# Stepwise changes to a nanobody against a phage XkdN-like protein

Target, phage XkdN-like protein: MNMVDRLLKADVVNKLAERPEKKVKMERLSKLFGFDFIITLRAIDPERYADIQKMAVDFTNGSADNIDIYQMQTQTLLAGIADPDLKNKDLLEKFGAVLPGDIIRKLFLAGEIADLTAQITELNGYTTQEKADKAVKN

Starting nanobody (numbered sequentially, not by an antibody scheme): QVQLQESGGGLVQAGGSLRLSCAASGNIFRIDAFGWYRQAPGKEREFVAAITSGGSTKYADSVKGRFTISRDNAKNTVYLQMNSLKPEDTAVYYCASWLRGYWGQGTQVTVSS

Predicted starting complex, target first:
């Protein structure tokens, strides 16, 4: 059976809609709340990355206070966290979150945001510099 | 290390041109967006230009029509072509990665009258 025949028989549409996922235990938050705080990261479609960048560029107002970088990282995490559902209305109200990304900045430290963003990037099939360095060491 | 390295600064007469480069390491470059910023002595750092992974651009009003941001994905490099330079463009110019939040060390641009 050739590759075309295999694709025609497989449940291709549903399987392709299922993007790579990874569960991550947040150590600081787990200790703080007293239960395993586990989030599910999911790969972001490349067109969604481009949309996030356009939104961050559109919010740029000439200030160099790093707001455009935070907008980019915050929107990336909001798009790349499959669980918990950070758009849940009751959760947003409890955290006093006004904008879609407010809960990201209220919940995570800057270093956690950077680490999670890197892991989402790896789920999209890109290799981080750290991982590439380990692979080349021989 | 993933780092950003600016180059191409220097002293130039008013009306002249300079091209700044920002070299990045690693393969994350292609999905990243980058910005150029500048800081003159005694002033806050201000936005100059940005470019998305798809090539869309934005400029500060003060540089629009004179500066052009571009990228070369094969060389992992972002450029800022600065034409019709004015003394008020004198500053340290920084590039930044928007996805990872990295900043370069800066390159000095000085425009004399």

All structures and outcomes here are a prediction model's reading of the interface, and none was measured in a lab.

## Step 1: A33H

A33H, in CDR1, ranked worse than the starting design, which remained the reference. The model could not place the nanobody confidently with either alanine or the larger histidine, so there were no reliable contacts to explain the drop.

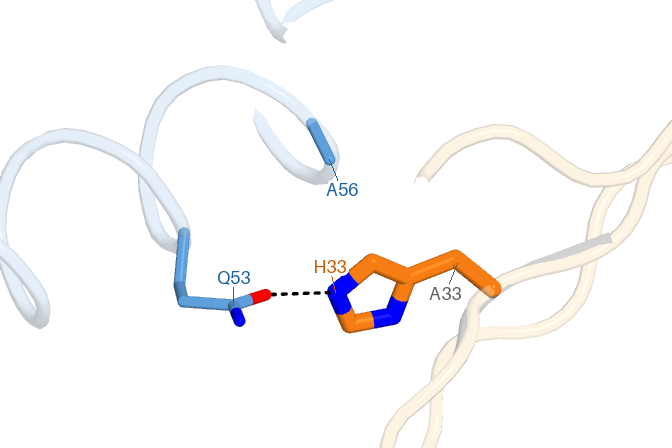
A33H near target Q53 and A56, with the old binder laid onto the new pose, the old side chain in gray, the new one in orange and target residues in blue. Each close-up shows one of several predicted models, with close polar atoms joined by dashes; the discussion ignores those that don't recur across predictions.

## Step 2: S97Y + L99R + G101D

The CDR3 combination S97Y + L99R + G101D was predicted to be harmful and was dropped. It added an aromatic ring and opposing charges to the loop, but the placement stayed uncertain, and no single change could be blamed.

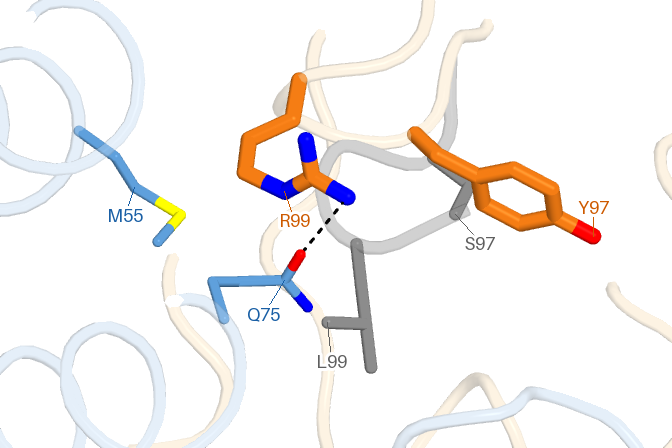
L99R and S97Y with target M55 and Q75, the old binder laid onto the new pose.

## Step 3: K58L

With K58L in CDR2, computed binding went up sharply, and this design became the reference. The lysine version had lacked a dependable pose, whereas leucine settled against target T60, G62, A64 and I67. That patch is uncharged and largely nonpolar. Leucine could probably cover it without the cost of pulling a charged amine out of water.

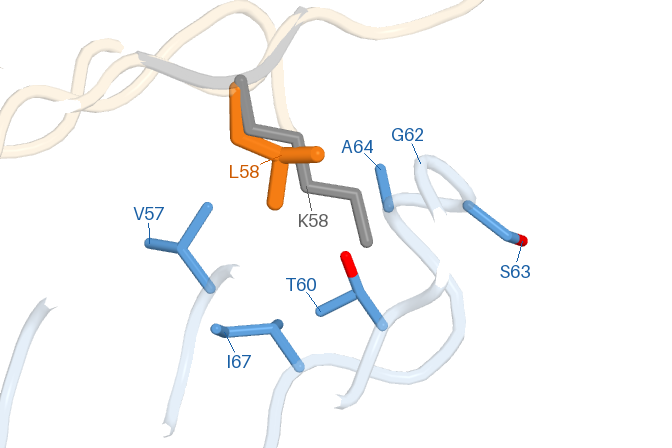
K58L among target V57, T60, G62, A64 and I67, the old binder laid onto the new pose.

## Step 4: L58K + W98F + L99S

L58K + W98F + L99S ranked far worse, so the reference stayed. The nanobody shifted, and K58 left the leucine's patch for target V57 and D58, hydrogen bonding to the backbone of target D58 and T60.

In CDR3, W98 had touched target I67, I69 and M72, and F98 traded I67 for V57 and D68. L99 had reached target Y49, M72 and T121, while serine kept only T121. Binder I31 also stopped packing against target P46 and Y49. New hydrogen bonds apparently could not replace the lost nonpolar contact, though the changes were not separated.

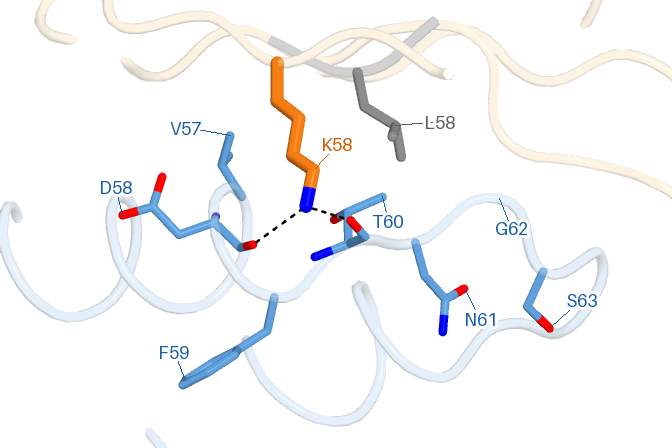
L58K with target V57, D58, T60 and G62.

## Step 5: L58D

L58D was far inferior by the score and was discarded. Leucine's contacts with target T60, G62, A64 and I67 gave way to an uncertain pose. Both charges had now fared badly here, suggesting that the patch needed a nonpolar partner.

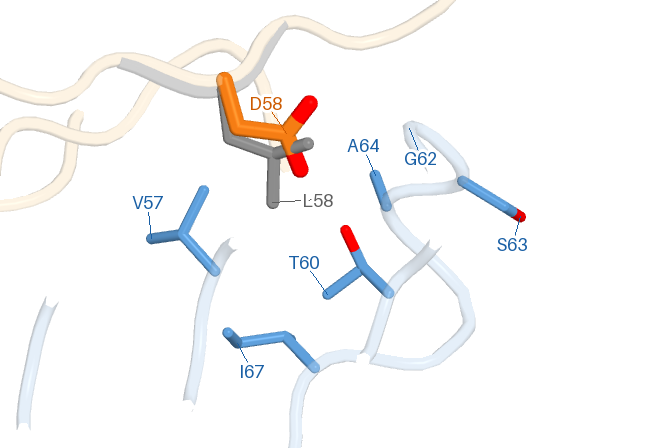
L58D beside target T60, G62, A64 and I67, the variant laid onto the earlier design's pose.

## Step 6: T52H

Computed binding fell steeply with T52H in CDR2, and threonine was retained. It had rested against target Q53, but with histidine the model found no convincing placement. The ring may have been too large for a spot so close to the target helix.

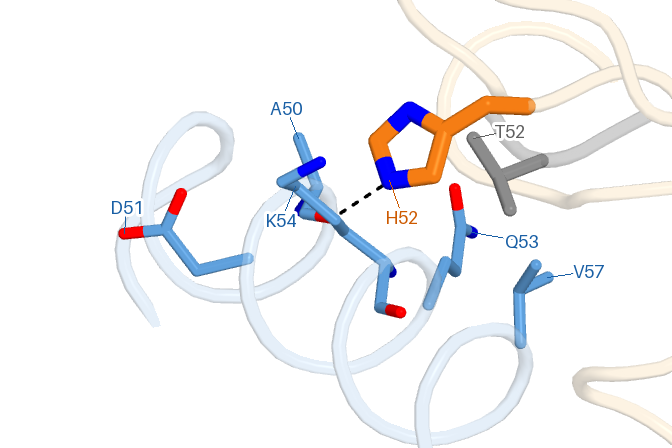
T52H with target A50, Q53, K54 and V57.

## Step 7: S53F

S53F, also in CDR2, was predicted to be very harmful and was not kept. Binder S53 had hydrogen bonded to target Q53 through both its backbone and its side chain. Phenylalanine removed the hydroxyl and added bulk, and either could explain why the pose became unreliable.

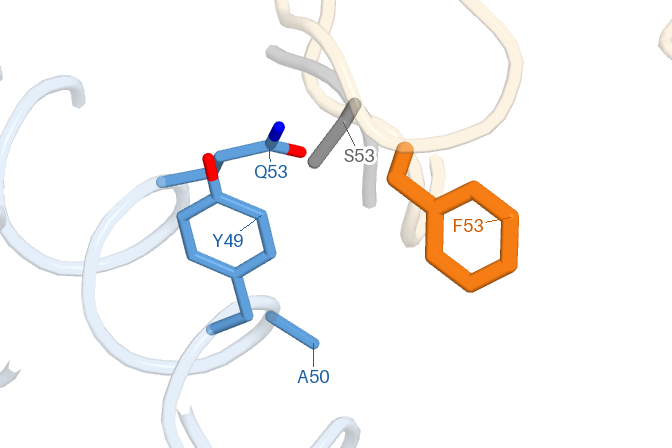
S53F with target Y49, A50 and Q53.

## Step 8: Y59N

Y59N, at the end of CDR2, ranked worse and left the reference in place. Tyrosine had only grazed target A64, and asparagine made no consistent contact, while framework F47 picked up target I67. These small differences did not explain the decline.

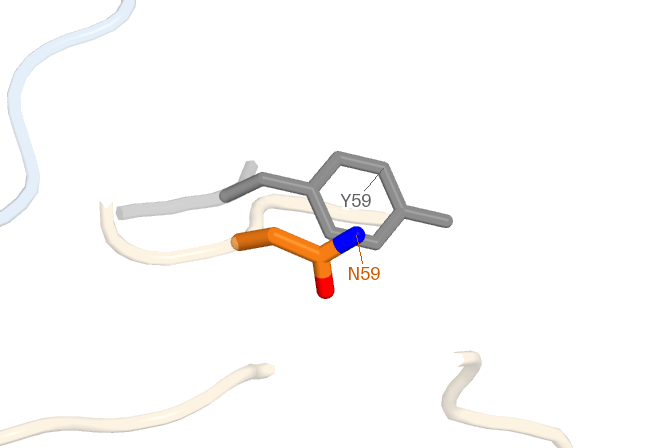
Y59N, with no target residue close enough to be drawn.

## Step 9: I28V

I28V in CDR1 was superior by the score and became the reference. Isoleucine had touched target T121, whereas the smaller valine reached T121, E122 and N124. Binder R100 also gained contact with target T121. Removing one carbon may have let the loop sit closer to the end of this helix.

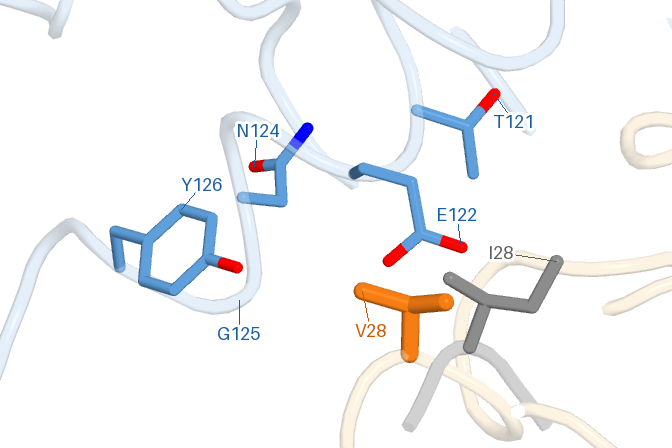
I28V with target T121, E122 and N124.

## Step 10: L99P

L99P in CDR3 sent computed binding far down and was rejected. Leucine had lain against target Y49 and T121, with a backbone-to-backbone hydrogen bond to target A118. The proline version had no trustworthy pose. Proline has a shorter reach, restricts the backbone and lacks an amide hydrogen, any of which could have disturbed that arrangement.

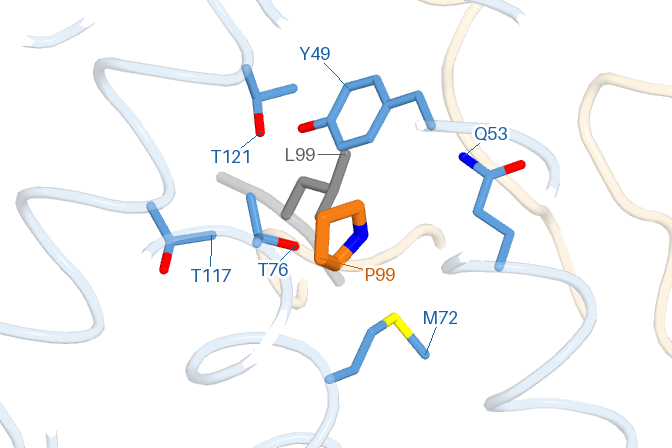
L99P with target Y49, M72, T117 and T121.

## Step 11: G54L

The CDR2 change G54L ranked far worse, so glycine stayed. It had only brushed target A50, yet leucine left the model unsure of the whole placement. There may have been no room for a side chain, or the turn may have needed glycine's flexibility.

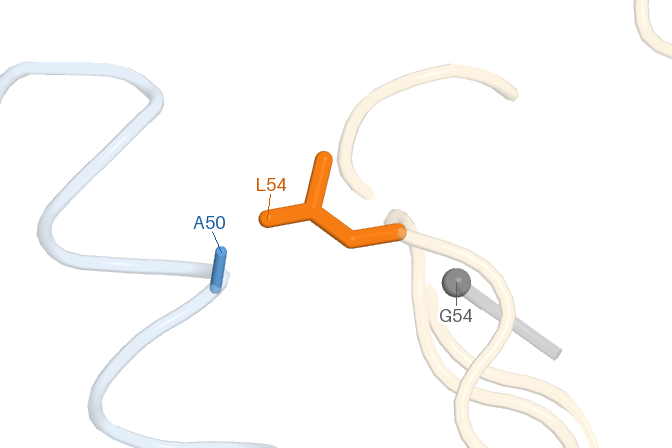
G54L next to target A50.

## Step 12: D32N

D32N in CDR1 was predicted to be strongly harmful and was set aside. Aspartate and asparagine both made only glancing contact with target Q53. Elsewhere, binder V28 lost target E122, and binder R100 lost T121. The negative charge might have helped organize the loops, but the contacts did not account for so large a drop.

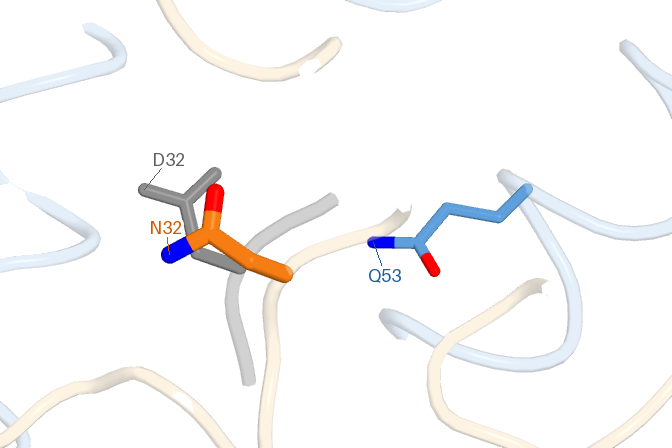
D32N next to target Q53.

## Step 13: S53K + L58I + R100K

S53K + L58I + R100K proved far inferior by the score, and none of it was carried forward. In the reference, S53 hydrogen bonded to target Q53, L58 covered the patch around target A64, and R100 in CDR3 touched target T121 and formed a salt bridge with E122. The variant could not be placed reliably. L58I and R100K preserved their chemical class, but neither could be judged apart from the loss of the serine.

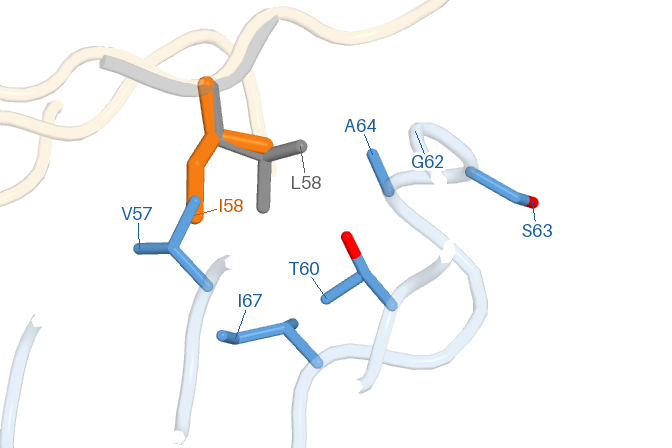
L58I beside target T60, G62, A64 and I67, the variant laid onto the earlier design's pose.

## Step 14: I31Y + A50M + W98F

Computed binding went up with I31Y + A50M + W98F, which became the reference. In CDR1, Y31 kept isoleucine's contacts with target P46, Y49 and N124 and its backbone hydrogen bond to Q53, but lost T121. In CDR2, binder A50 had made no lasting contact, whereas methionine reached target V57 and I67.

In CDR3, F98 kept target I69, gave up tryptophan's I67 and M72, and formed a backbone hydrogen bond to Q73. Binder L99 exchanged target T121 for M72 and T117, and binder N27 stopped packing against target G125. Methionine plausibly filled a nonpolar gap, but the gain could only be credited to the set.

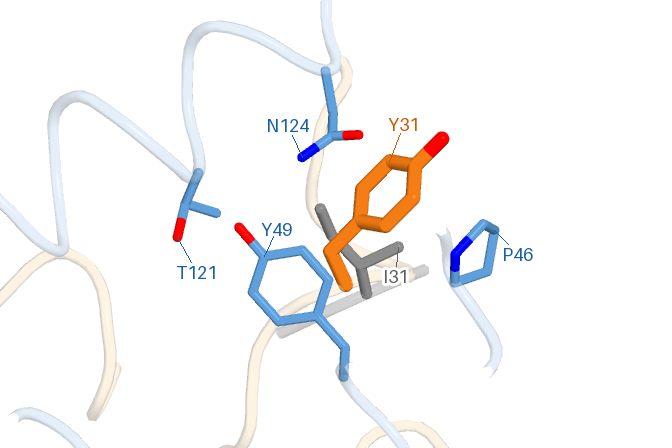
I31Y with target P46, Y49, T121 and N124.

## Step 15: Y59L

Y59L was predicted to be harmless, ranking about the same, and the reference kept tyrosine. Both residues just skimmed target A64, and binder N27 regained packing against target G125. Since asparagine had ranked worse here in an earlier design, a large nonpolar side chain may have supported the nanobody's own structure.

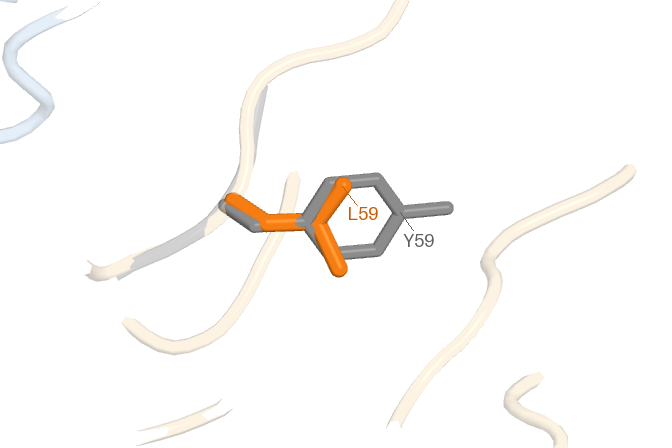
Y59L, with no target residue near enough to be shown.

## Step 16: V28I + L58K + L99S

V28I + L58K + L99S ranked far worse and was abandoned. The pose moved, and I28 kept target T121 and E122 but lost N124. K58 left the leucine's patch, touching target V57 and forming a salt bridge with target D58. S99 touched only target T121, losing leucine's contacts with Y49, M72 and T117 and the backbone bond to A118. Binder Y31 also came away from target P46 and Y49.

As in step 4, replacing both leucines accompanied a shifted, poorer interface, which even a salt bridge did not rescue.

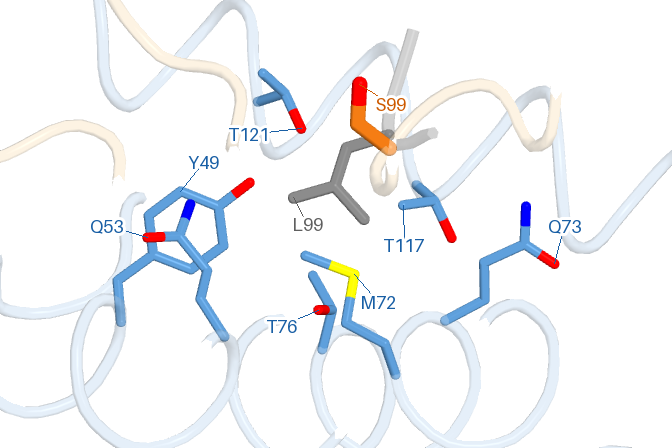
L99S with target Y49, M72, T117 and T121.

## Step 17: Y31R + A33V + L99F

Under Y31R + A33V + L99F, computed binding dropped heavily, and the reference held. Y31 had lain against target P46, Y49 and N124, A33 against Q53, and L99 against Y49, M72 and T117. No credible pose remained. A charge at 31 or crowding at 33 or 99 could each have been responsible.

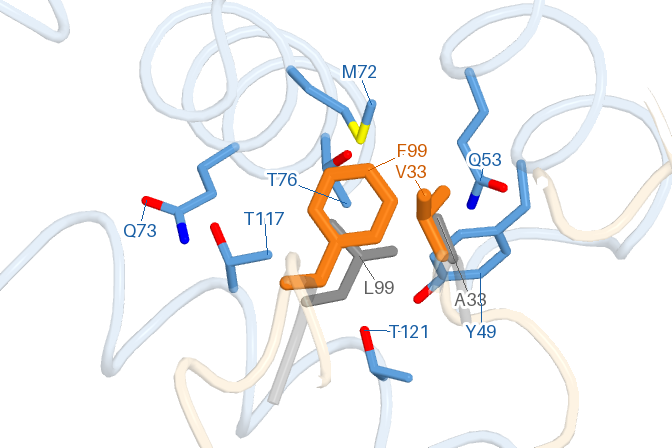
L99F and A33V with target Y49, Q53, M72 and T117, the variant laid onto the earlier design's pose.

## Step 18: S53V

S53V was much inferior by the score, so serine stayed. Valine kept the backbone hydrogen bond to target Q53 and pressed against target A50 and Q53, but could not make serine's side-chain bond. Binder N27 also lost its hydrogen bond to target G125, and V28 lost target N124. Together with the phenylalanine result, this suggested that serine's hydroxyl or small size mattered more than extra packing.

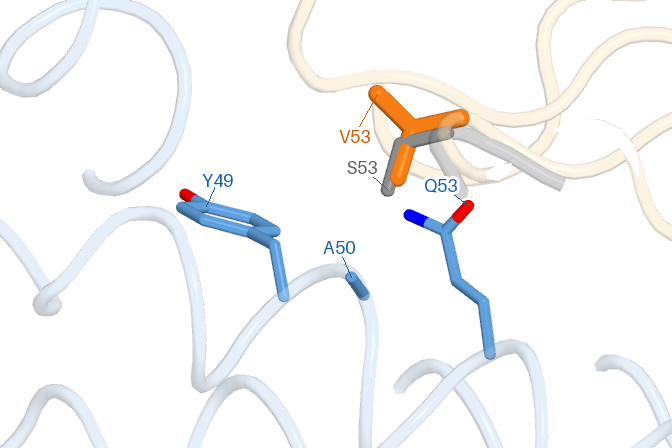
S53V with target Y49, A50 and Q53.

## The best design and what the target wants

The best design was the reference from step 14, carrying I28V + I31Y + A50M + K58L + W98F. It ranked far better than the start and had a confidently predicted interface.

Final sequence: QVQLQESGGGLVQAGGSLRLSCAASGNVFRYDAFGWYRQAPGKEREFVAMITSGGSTLYADSVKGRFTISRDNAKNTVYLQMNSLKPEDTAVYYCASFLRGYWGQGTQVTVSS

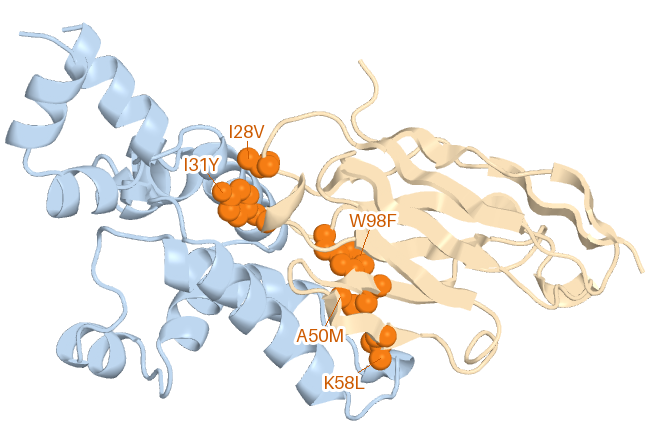
The final complex, with the target in pale blue, the binder in pale orange and the side chains that differ from the start as orange spheres.

The predictions favored nonpolar coverage of the target surface from V57 to I69. Leucine at binder position 58, against target T60, G62, A64 and I67, had the clearest support. M50 and F98 extended that coverage, though they were only favored as a set with Y31. From the framework, F47 touched target A64 and K64 hydrogen bonded to the backbone of target G62.

Around target Q53, the predictions favored small residues: binder A33, T52, G54 and the hydrogen-bonding S53. They also preferred aspartate to asparagine at binder position 32, for unclear reasons.

Toward target Y49 and the helix ending at G125, the favored binder had compact V28, uncharged and bulky Y31, and L99 with its backbone bond to target A118. Binder N27 hydrogen bonded to the backbone of target G125, and R100 paired with target E122, although neither was tested alone.

The predictions argued against a charge at 58, larger side chains at 52 to 54, asparagine at 59, proline at 99, and giving up both interface leucines for polar residues.